Client: The target is an EfeO-type cupredoxin-like domain-containing protein from an unclassified Azospirillum: MLRFASGVLAVLAAGTVQAGETVVSIANYRYDRQTVVVKAGDTVEWRNDEKRTSHDITFMEGGAASERLMPGDAFRRTFAAPGRYPYVCEAHKERPEMKGEVVVEP

The starting antibody Fv, with heavy (HC) and light (LC) chains each numbered sequentially, is: VH: QVQLVQSGAEVKKPGASVKVSCKASGYISADDATSWVRQAPGQGLEWMGWIEASRGATSYNQKLQGRVTMTTDTSTSTAYMELRSLRSDDTAVYYCARDTEENLLSLAYWGQGTLVTVSS VL: DIVMTQSPDSLAVSLGERATINCKSSQSLLYKLLGKYALTWYQQKPGQPPKLLIYWASNRASGVPDRFSGSGSGTDFTLTISSLQAEDVAVYYCQSYYDDAYTFGQGTKLEIK

Folding the sequences together gives this model.
């Protein structure tokens, strides 16, 4: 009489939890938040809400960059790995409020 | 109602600089952008750049190779355009023009133009 | 860089007839913030600064006669003068706004036939 326990590993919540989404508005030559805290798997959307000026999101490490965003354009990035992801607007990097960072928590 | 009055005609030699003024009167907002547009004799319109005084923002035509600087003096409601290292092909009428909130990104008001002649 | 191309370079039209001027951009001019096209038309008579005619592709500026109309979307735009008057003899320019820059078309000279 031999019983093998099935390898029913409790799937530890790689379930179908819907990822969060956070919006950062760009207006008045600033990101509306300098630091955005999200969880791994979340998406951040940058929306250019300026009247006339284009902006971009250029990450310092990892090489990702948006296209140049005209007013009403948006850029989206999903963050899979925990870490810190600093970025600037290359066109306006001398402005202190045209810098930001995404902090991704596990 | 906005009026734009520009400084008078100028004659310059190659290699010099010119600074054209544009004084605004009437209802104006520091959030409006002032553009500079030039027109060589018998030619079309060429945008040179814009400046938005409230935020200190500028945008320049890359073809001018950094030879242009735009500034404002909000106390006198005056915009300035300086073009350096003048060449004979910079001979043109120079206009200032402004958008408004109602006509955003469209140049609703124009100055009378300033003739700049560059000759050796 | 965006390229703005007008056609024709010149045209002659009889008084009272329709004049049509086309403008094509190398990129879509959709201004998503407002859902409109950032395409402007100007009229310029000799010795004068340009005068605003049409903004947002189809909106007539204040004081512009009803015979002027703008149409189009995306990259292709048209200025129409439904019944040409003598005072409409001028050069007409289209203009875009894209990536913080204005760009003018090369102009279209309109004459009485």
């Amino acid at each position: 009489m031999l019983r093998f326990a099935s390898g029913v590993l409790a799937v530890l919540a790689a379930g179908t939890v819907q990822a969060g989404e956070t919006v950062v508005s760009i207006a008045n030559y600033r990101y509306d938040r300098q630091t955005v805290v999200v969880k791994a798997g979340d998406t951040v959307e940058w929306r250019n809400d300026e009247k006339r000026t284009s902006h971009d999101i250029t990450f310092m490490e990892g090489g990702a960059a948006s296209e140049r965003l005209m007013p009403g354009d948006a850029f989206r990035r999903t963050f899979a790995a925990p870490g810190r992801y600093p970025y600037v607007c290359e066109a306006h990097k001398e402005r202190p409020e045209m810098k930001g960072e995404v902090v991704v928590e596990p | 109602q906005v009026q734009l009055v520009q400084s008078g005609a100028e004659v310059k030699k190659p290699g010099a600089s010119v600074k054209v003024s544009c004084k605004a009167s009437g209802y104006i907002s520091a959030d409006d952008a002032t553009s500079w547009v030039r027109q060589a004799p018998g030619q079309g319109l060429e945008w040179m750049g814009w400046i938005e005084a409230s935020r200190g923002a500028t945008s320049y035509n890359q073809k001018l190779q950094g030879r242009v600087t735009m500034t404002t003096d909000t106390s006198t409601s005056t915009a300035y355009m300086e073009l350096r290292s003048l060449r004979s092909d910079d001979t043109a009428v120079y206009y200032c023009a402004r958008d408004t909130e109602e006509n955003l990104l469209s140049l609703a008001y124009w100055g009378q133009g300033t003739l700049v002649t560059v000759s050796s | 860089d965006i390229v703005m191309t007008q056609s024709p370079d010149s045209l002659a039209v009889s008084l009272g007839e329709r004049a049509t001027i086309n403008c094509k951009s190398s990129q879509s001019l959709l201004y998503k913030l407002l859902g409109k096209y950032a395409l402007t038309w100007y009229q310029q008579k000799p010795g004068q600064p340009p005068k605003l005619l049409i903004y947002w592709a189809s909106n007539r500026a204040s004081g512009v006669p009803d015979r002027f109309s703008g149409s189009g979307s995306g990259t292709d735009f048209t200025l129409t003068i439904s019944s040409l008057q003598a005072e409409d003899v001028a050069v007409y320019y289209c203009q875009s706004y894209y990536d913080d820059a204005y760009t003018f078309g090369q102009g279209t000279k309109l004459e009485i036939k």

Consultant: All structures and outcomes here are computed predictions, not measurements.

Client: Do LC Y97→Q and LC D99→L give better affinity than the starting design has?

Consultant: No, poorer predicted affinity. In CDR-L3, LC Y97 lies against target R52 and M70 and hydrogen-bonds to the R52 backbone, whereas glutamine hardly reaches either. LC L99 still rests on target R68, so the lost ring is the likelier cause.

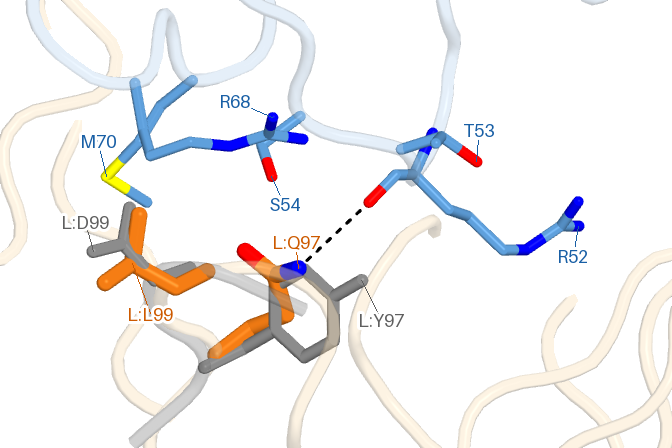
LC D99→L and LC Y97→Q, old side chains gray and new ones orange, with target R52, R68 and M70 in blue. In every panel, a dashed line is a polar contact in that particular model; the text goes by what most predictions agree on, which may be fewer bonds.

Client: For binding, is HC R55→E an upgrade or a downgrade?

Consultant: Neither; a predicted sideways move, so the baseline stays. This CDR-H2 position gives up its hydrogen bond and packing with target N28, but still touches target Y29 and bonds through its backbone to target R95. The arginine's charge seems dispensable.

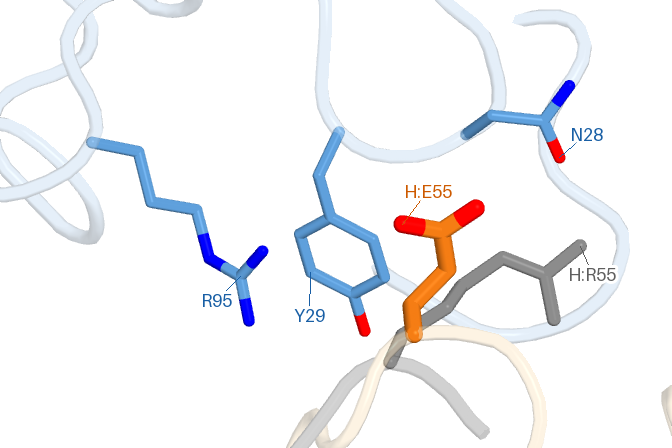
HC R55→E with target N28, Y29 and R95.

Client: Are HC A57→F and LC D100→K bad news for binding?

Consultant: Yes, very bad: the prediction finds no reliable bound arrangement. In the baseline, LC D100 hydrogen-bonds to target S54 and forms a salt bridge with target R68, which lysine would probably repel. Phenylalanine may also crowd target Y29, where the small HC A57 sits.

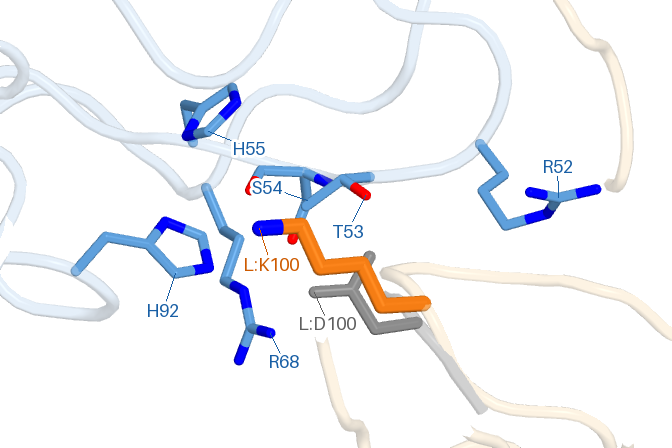
LC D100→K, laid onto the baseline pose, with target T53, S54, R68 and H92.

Client: How do HC G56→E and HC L105→M affect the bound state?

Consultant: Its predicted stability is about the same, so neither is kept. HC E56 gains a backbone hydrogen bond to target R95, while HC 105, in CDR-H3, trades packing on target R52 for P71. Elsewhere HC D31 gains a salt bridge to target K51 and LC Y31 loses its bond to that residue's backbone. Gains and losses may cancel.

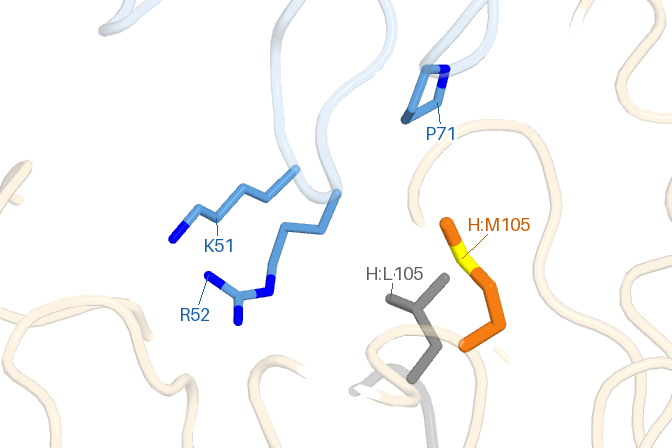
HC L105→M with target K51, R52 and P71.

Client: Do HC L105→I and LC L33→N improve on the baseline's affinity?

Consultant: No, predicted affinity is poorer. Isoleucine loses the leucine's contact with target R52. In CDR-L1, LC N33 meets target D73 instead of P71 and G72, and a backbone-to-backbone hydrogen bond with P71 disappears. The whole binder shifts, so the blame is hard to divide.

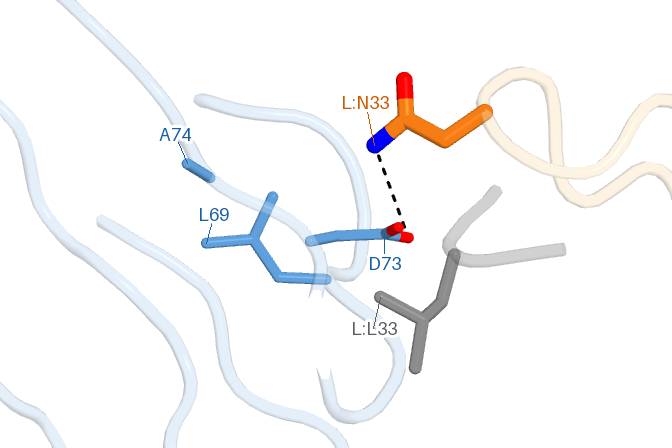
LC L33→N with target L69, D73 and A74, the old binder laid onto the new pose.

Client: Is the variant with LC Y97→W and LC Y98→V a step up or down?

Consultant: Neither; binding is predicted to be about level, and the baseline stands. Tryptophan loses the hydrogen bond to the target R52 backbone, but still covers R52 and M70 and reaches P71. LC 98 only grazes target M70 either way. This suggests that aromatic packing at LC 97 can suffice without the bond.

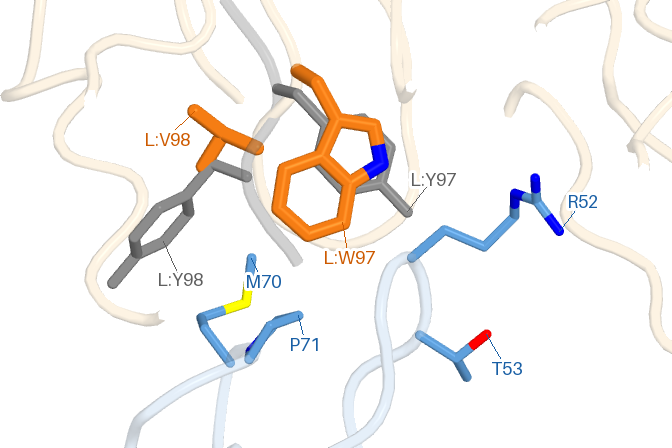
LC Y97→W and LC Y98→V with target R52, M70 and P71.

Client: Would HC A57→D with HC L105→D be bad news?

Consultant: Yes, predicted binding weakens. HC D57 still touches target Y29, but HC D105 makes no lasting contact, and HC E52 loses its salt bridge to target R52. Another acid near that arginine seems a poor substitute for leucine's nonpolar surface, though either change could contribute.

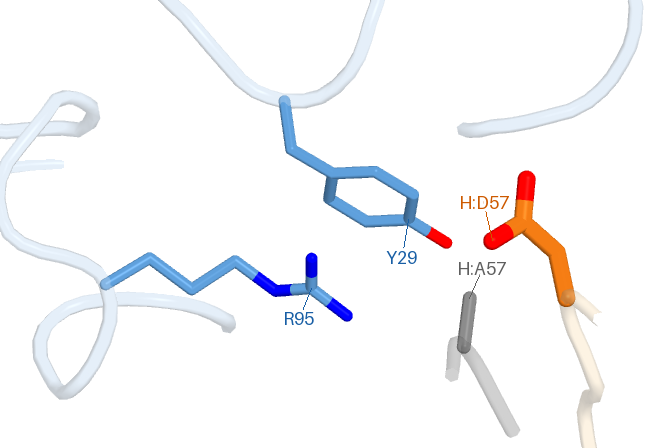
HC A57→D with target Y29 and R95.

Client: How would you characterise the impact of LC Y97→E on the bound state?

Consultant: It is strongly destabilised in the prediction. Glutamate abandons target R52 and M70 and pairs with target R68. The binder shifts, and HC L105 also comes off R52. As a lone change, it indicates that a new salt bridge cannot replace the ring here.

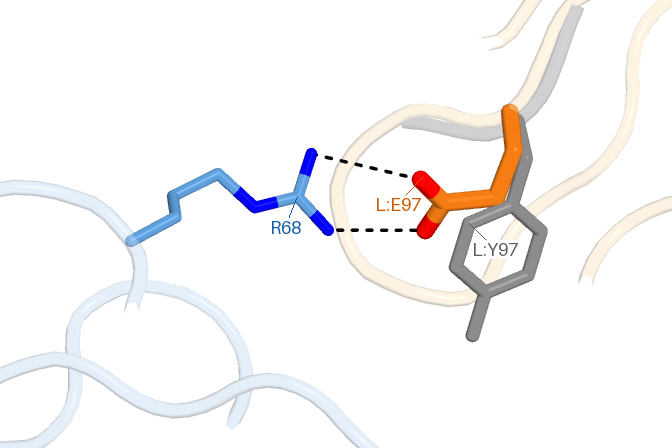
LC Y97→E with target R68, the old binder laid onto the new pose.

Client: Do LC L33→S and LC A38→L give better affinity?

Consultant: Yes, better predicted affinity, and both enter the baseline. Where LC L33 leans on target P71 and G72, the small, polar serine hydrogen-bonds to the backbones of G72 and D73 and to the D73 side chain. LC L38 just brushes target M70, where alanine has no stable contact. HC T58 also gains a backbone bond to target Y29. Serine's bonds are a plausible cause, but neither change is isolated.

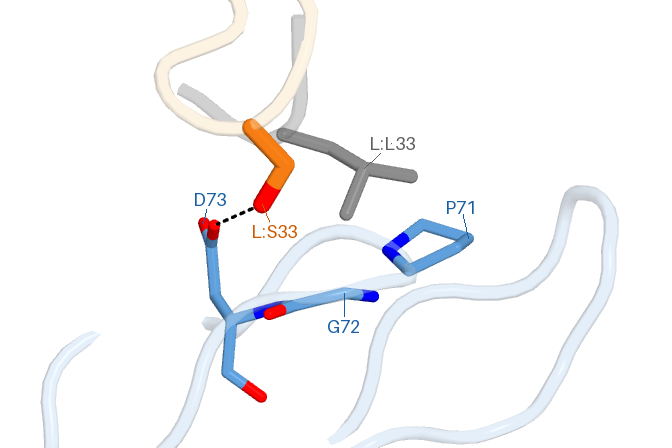
LC L33→S with target P71, G72 and D73, the old binder laid onto the new pose.

Client: Against that baseline, are HC D31→E and LC D100→E an upgrade or a downgrade?

Consultant: A large predicted downgrade. In CDR-H1, HC E31 forms a salt bridge with target K51 but loses the backbone hydrogen bond to target R52. LC E100 retains all the aspartate's contacts, so those explain little. The longer side chains may nudge the loops, since HC T58 and LC Y31 lose their bonds to target Y29 and P71.

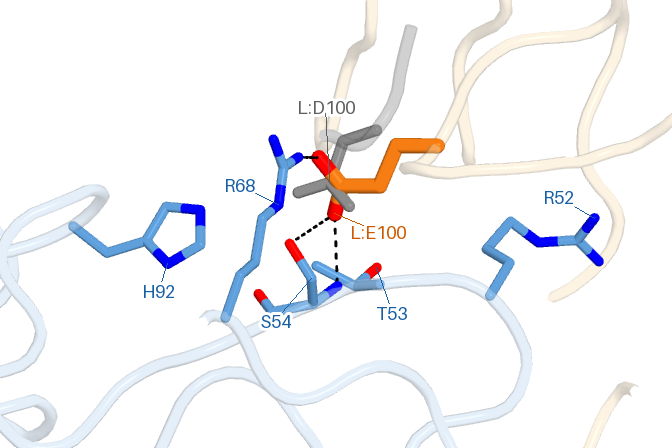
LC D100→E with target T53, S54 and R68.

Client: Is pairing HC D31→P with LC D99→S bad for binding?

Consultant: Yes, binding is predicted to be much weaker. Proline loses the packing on target K51 and the backbone bond to target R52, perhaps by constraining the loop. Serine gives up the salt bridge and most of the contact with target R68. Salt bridges from HC E52 to target R52 and HC E101 to target K51 also vanish.

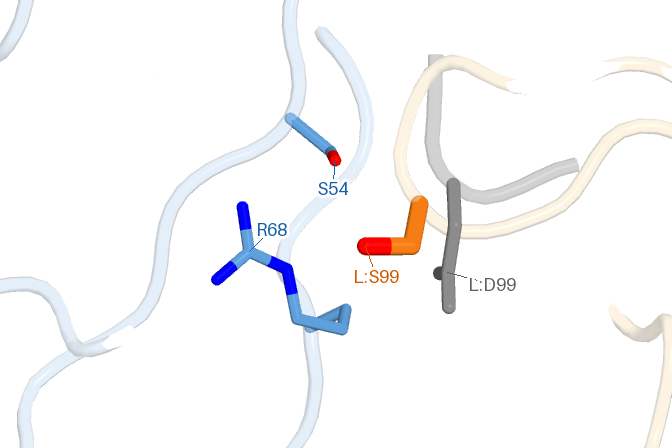
LC D99→S with target S54 and R68.

Client: What do HC L105→V and LC S33→T do to the bound state?

Consultant: They destabilise the modelled complex greatly. The shorter valine scarcely reaches target R52, and threonine loses serine's hydrogen bonds to target G72 and D73 despite keeping a hydroxyl. Both new residues branch close to the backbone, which may fit these sites badly.

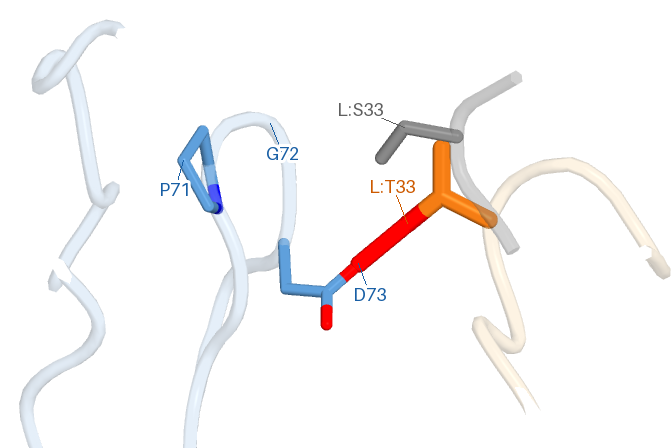
LC S33→T with target P71, G72 and D73.

Client: Does LC D99→Q give better affinity than the baseline has?

Consultant: Yes, predicted affinity improves, and the change is carried forward. Glutamine still lies against target R68 without the salt bridge, and HC L104 gains contact with target R52. A charge at LC 99 thus seems unnecessary, although the local contacts do not explain the gain.

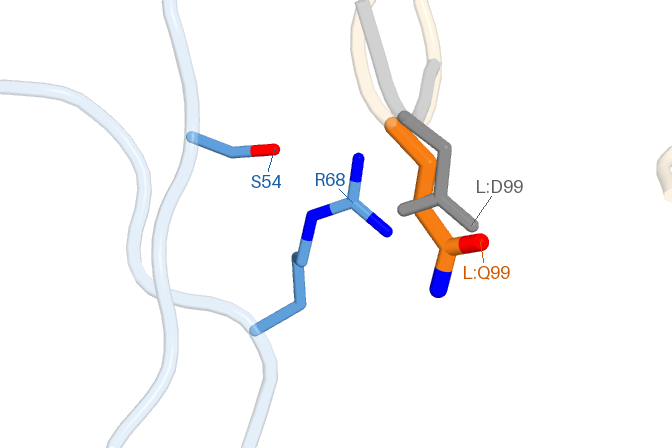
LC D99→Q with target S54 and R68.

Client: Is LC Y97→L with LC Q99→E an upgrade or a downgrade?

Consultant: A steep downgrade in predicted binding. Leucine keeps neither tyrosine's bond to the target R52 backbone nor its packing on target M70, and glutamate only skims target S54 and R68. Hydrophobicity alone may not be enough at LC 97, though the acid could share the blame.

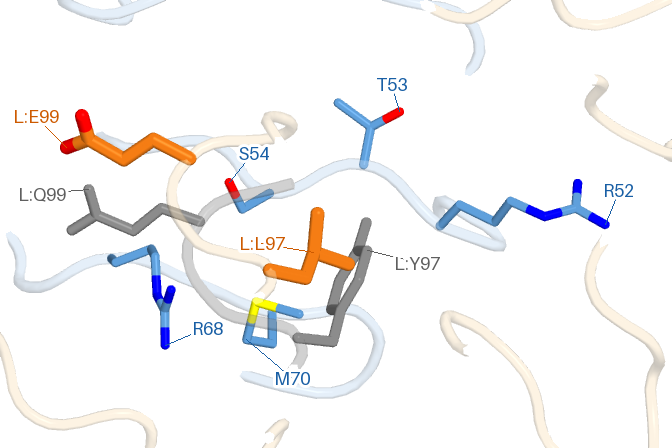
LC Q99→E and LC Y97→L with target R52, S54, R68 and M70.

Client: Is LC D100→Q bad news for binding?

Consultant: Yes, predicted binding is far poorer, with no dependable placement on the target. Glutamine can make hydrogen bonds, but it is longer than aspartate and cannot form the salt bridge to target R68. The short acid beside target S54 and R68 looks like an anchor.

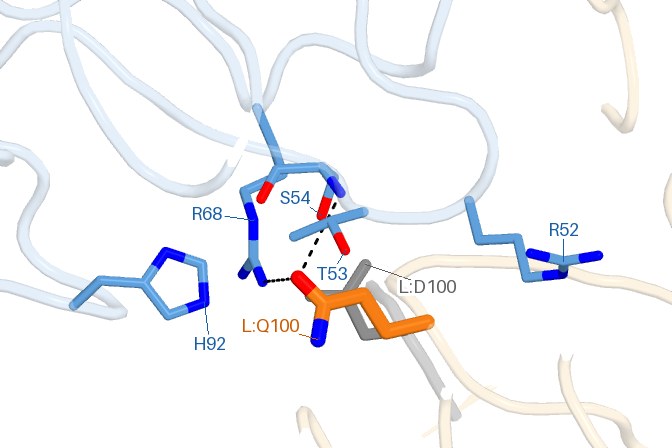
LC D100→Q with target T53, S54, R68 and H92.

Client: How would you describe the effect of HC L104→V and LC S33→N on the bound state?

Consultant: It is predicted to be destabilised. Valine holds on to target K51 but loses R52. Asparagine stays against target G72 without serine's hydrogen bonds to D73. Either loss could account for the decline.

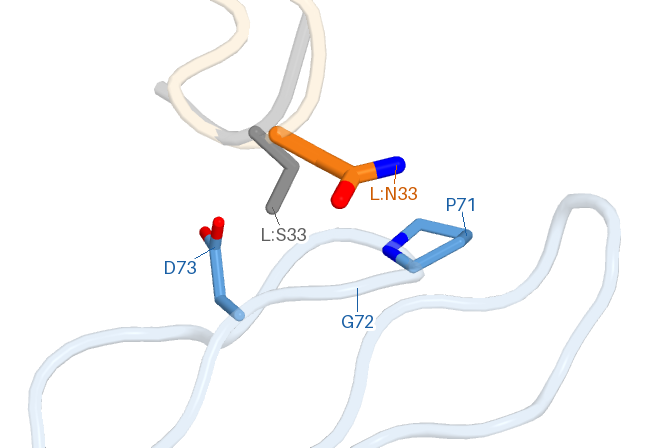
LC S33→N with target P71, G72 and D73.

Client: Do HC G56→D and LC Y31→W raise affinity over the baseline?

Consultant: Yes, predicted affinity rises, and both are kept. HC D56 adds a backbone hydrogen bond to target R95, where glycine has no steady contact. Tryptophan preserves tyrosine's packing on target M70 and its bond to the P71 backbone, though not its packing on P71. Elsewhere LC L38 settles against target M70, HC D31 pairs with target K51 and LC D100 bonds to target H92. The benefit may be spread across the interface, and neither change can take sole credit.

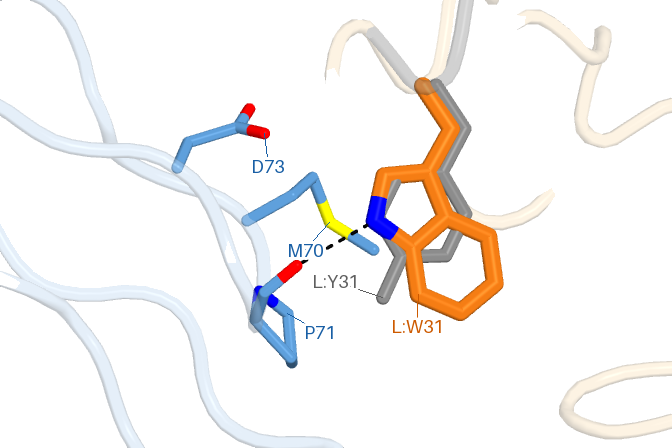
LC Y31→W with target M70, P71 and D73.

Client: Which design is best overall?

Consultant: The one carrying HC G56→D with LC Y31→W, L33→S, A38→L and D99→Q. It is predicted to bind far better than the start, with a confidently modelled interface: VH: QVQLVQSGAEVKKPGASVKVSCKASGYISADDATSWVRQAPGQGLEWMGWIEASRDATSYNQKLQGRVTMTTDTSTSTAYMELRSLRSDDTAVYYCARDTEENLLSLAYWGQGTLVTVSS VL: DIVMTQSPDSLAVSLGERATINCKSSQSLLWKSLGKYLLTWYQQKPGQPPKLLIYWASNRASGVPDRFSGSGSGTDFTLTISSLQAEDVAVYYCQSYYQDAYTFGQGTKLEIK

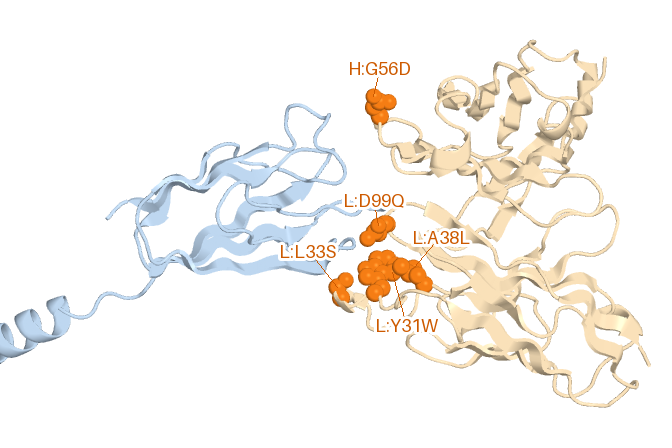
The final complex, target pale blue and binder pale orange, with side chains that differ from the start as orange spheres.

Client: What does this target want from a binder?

Consultant: The predictions favor surrounding target R52 with both charge and packing. HC E52 and HC D99 supply salt bridges, HC D31 a backbone hydrogen bond, and HC A33, W50, L104 and L105 the nonpolar walls. HC D31 and E101 pair with neighbouring target K51, while HC 56 to 58 meet target R95 and Y29, largely through the backbone.

On the light chain, they favor aspartate at LC 100 for target S54 and R68, neutral glutamine at LC 99, and an aromatic ring at LC 97 against target M70. The best design also puts LC W31 and L38 on M70 and a small serine at LC 33 beside target G72 and D73, though that evidence comes from paired changes.

They disfavor removing the LC 100 charge or the LC 97 ring. Variants that replace HC D31, shorten the leucines at HC 104 or 105, or put threonine or asparagine at LC 33 also fare worse, always alongside a second change. Even on this positively charged patch, extra acids are no general remedy: side-chain length and shape appear to matter as much as charge.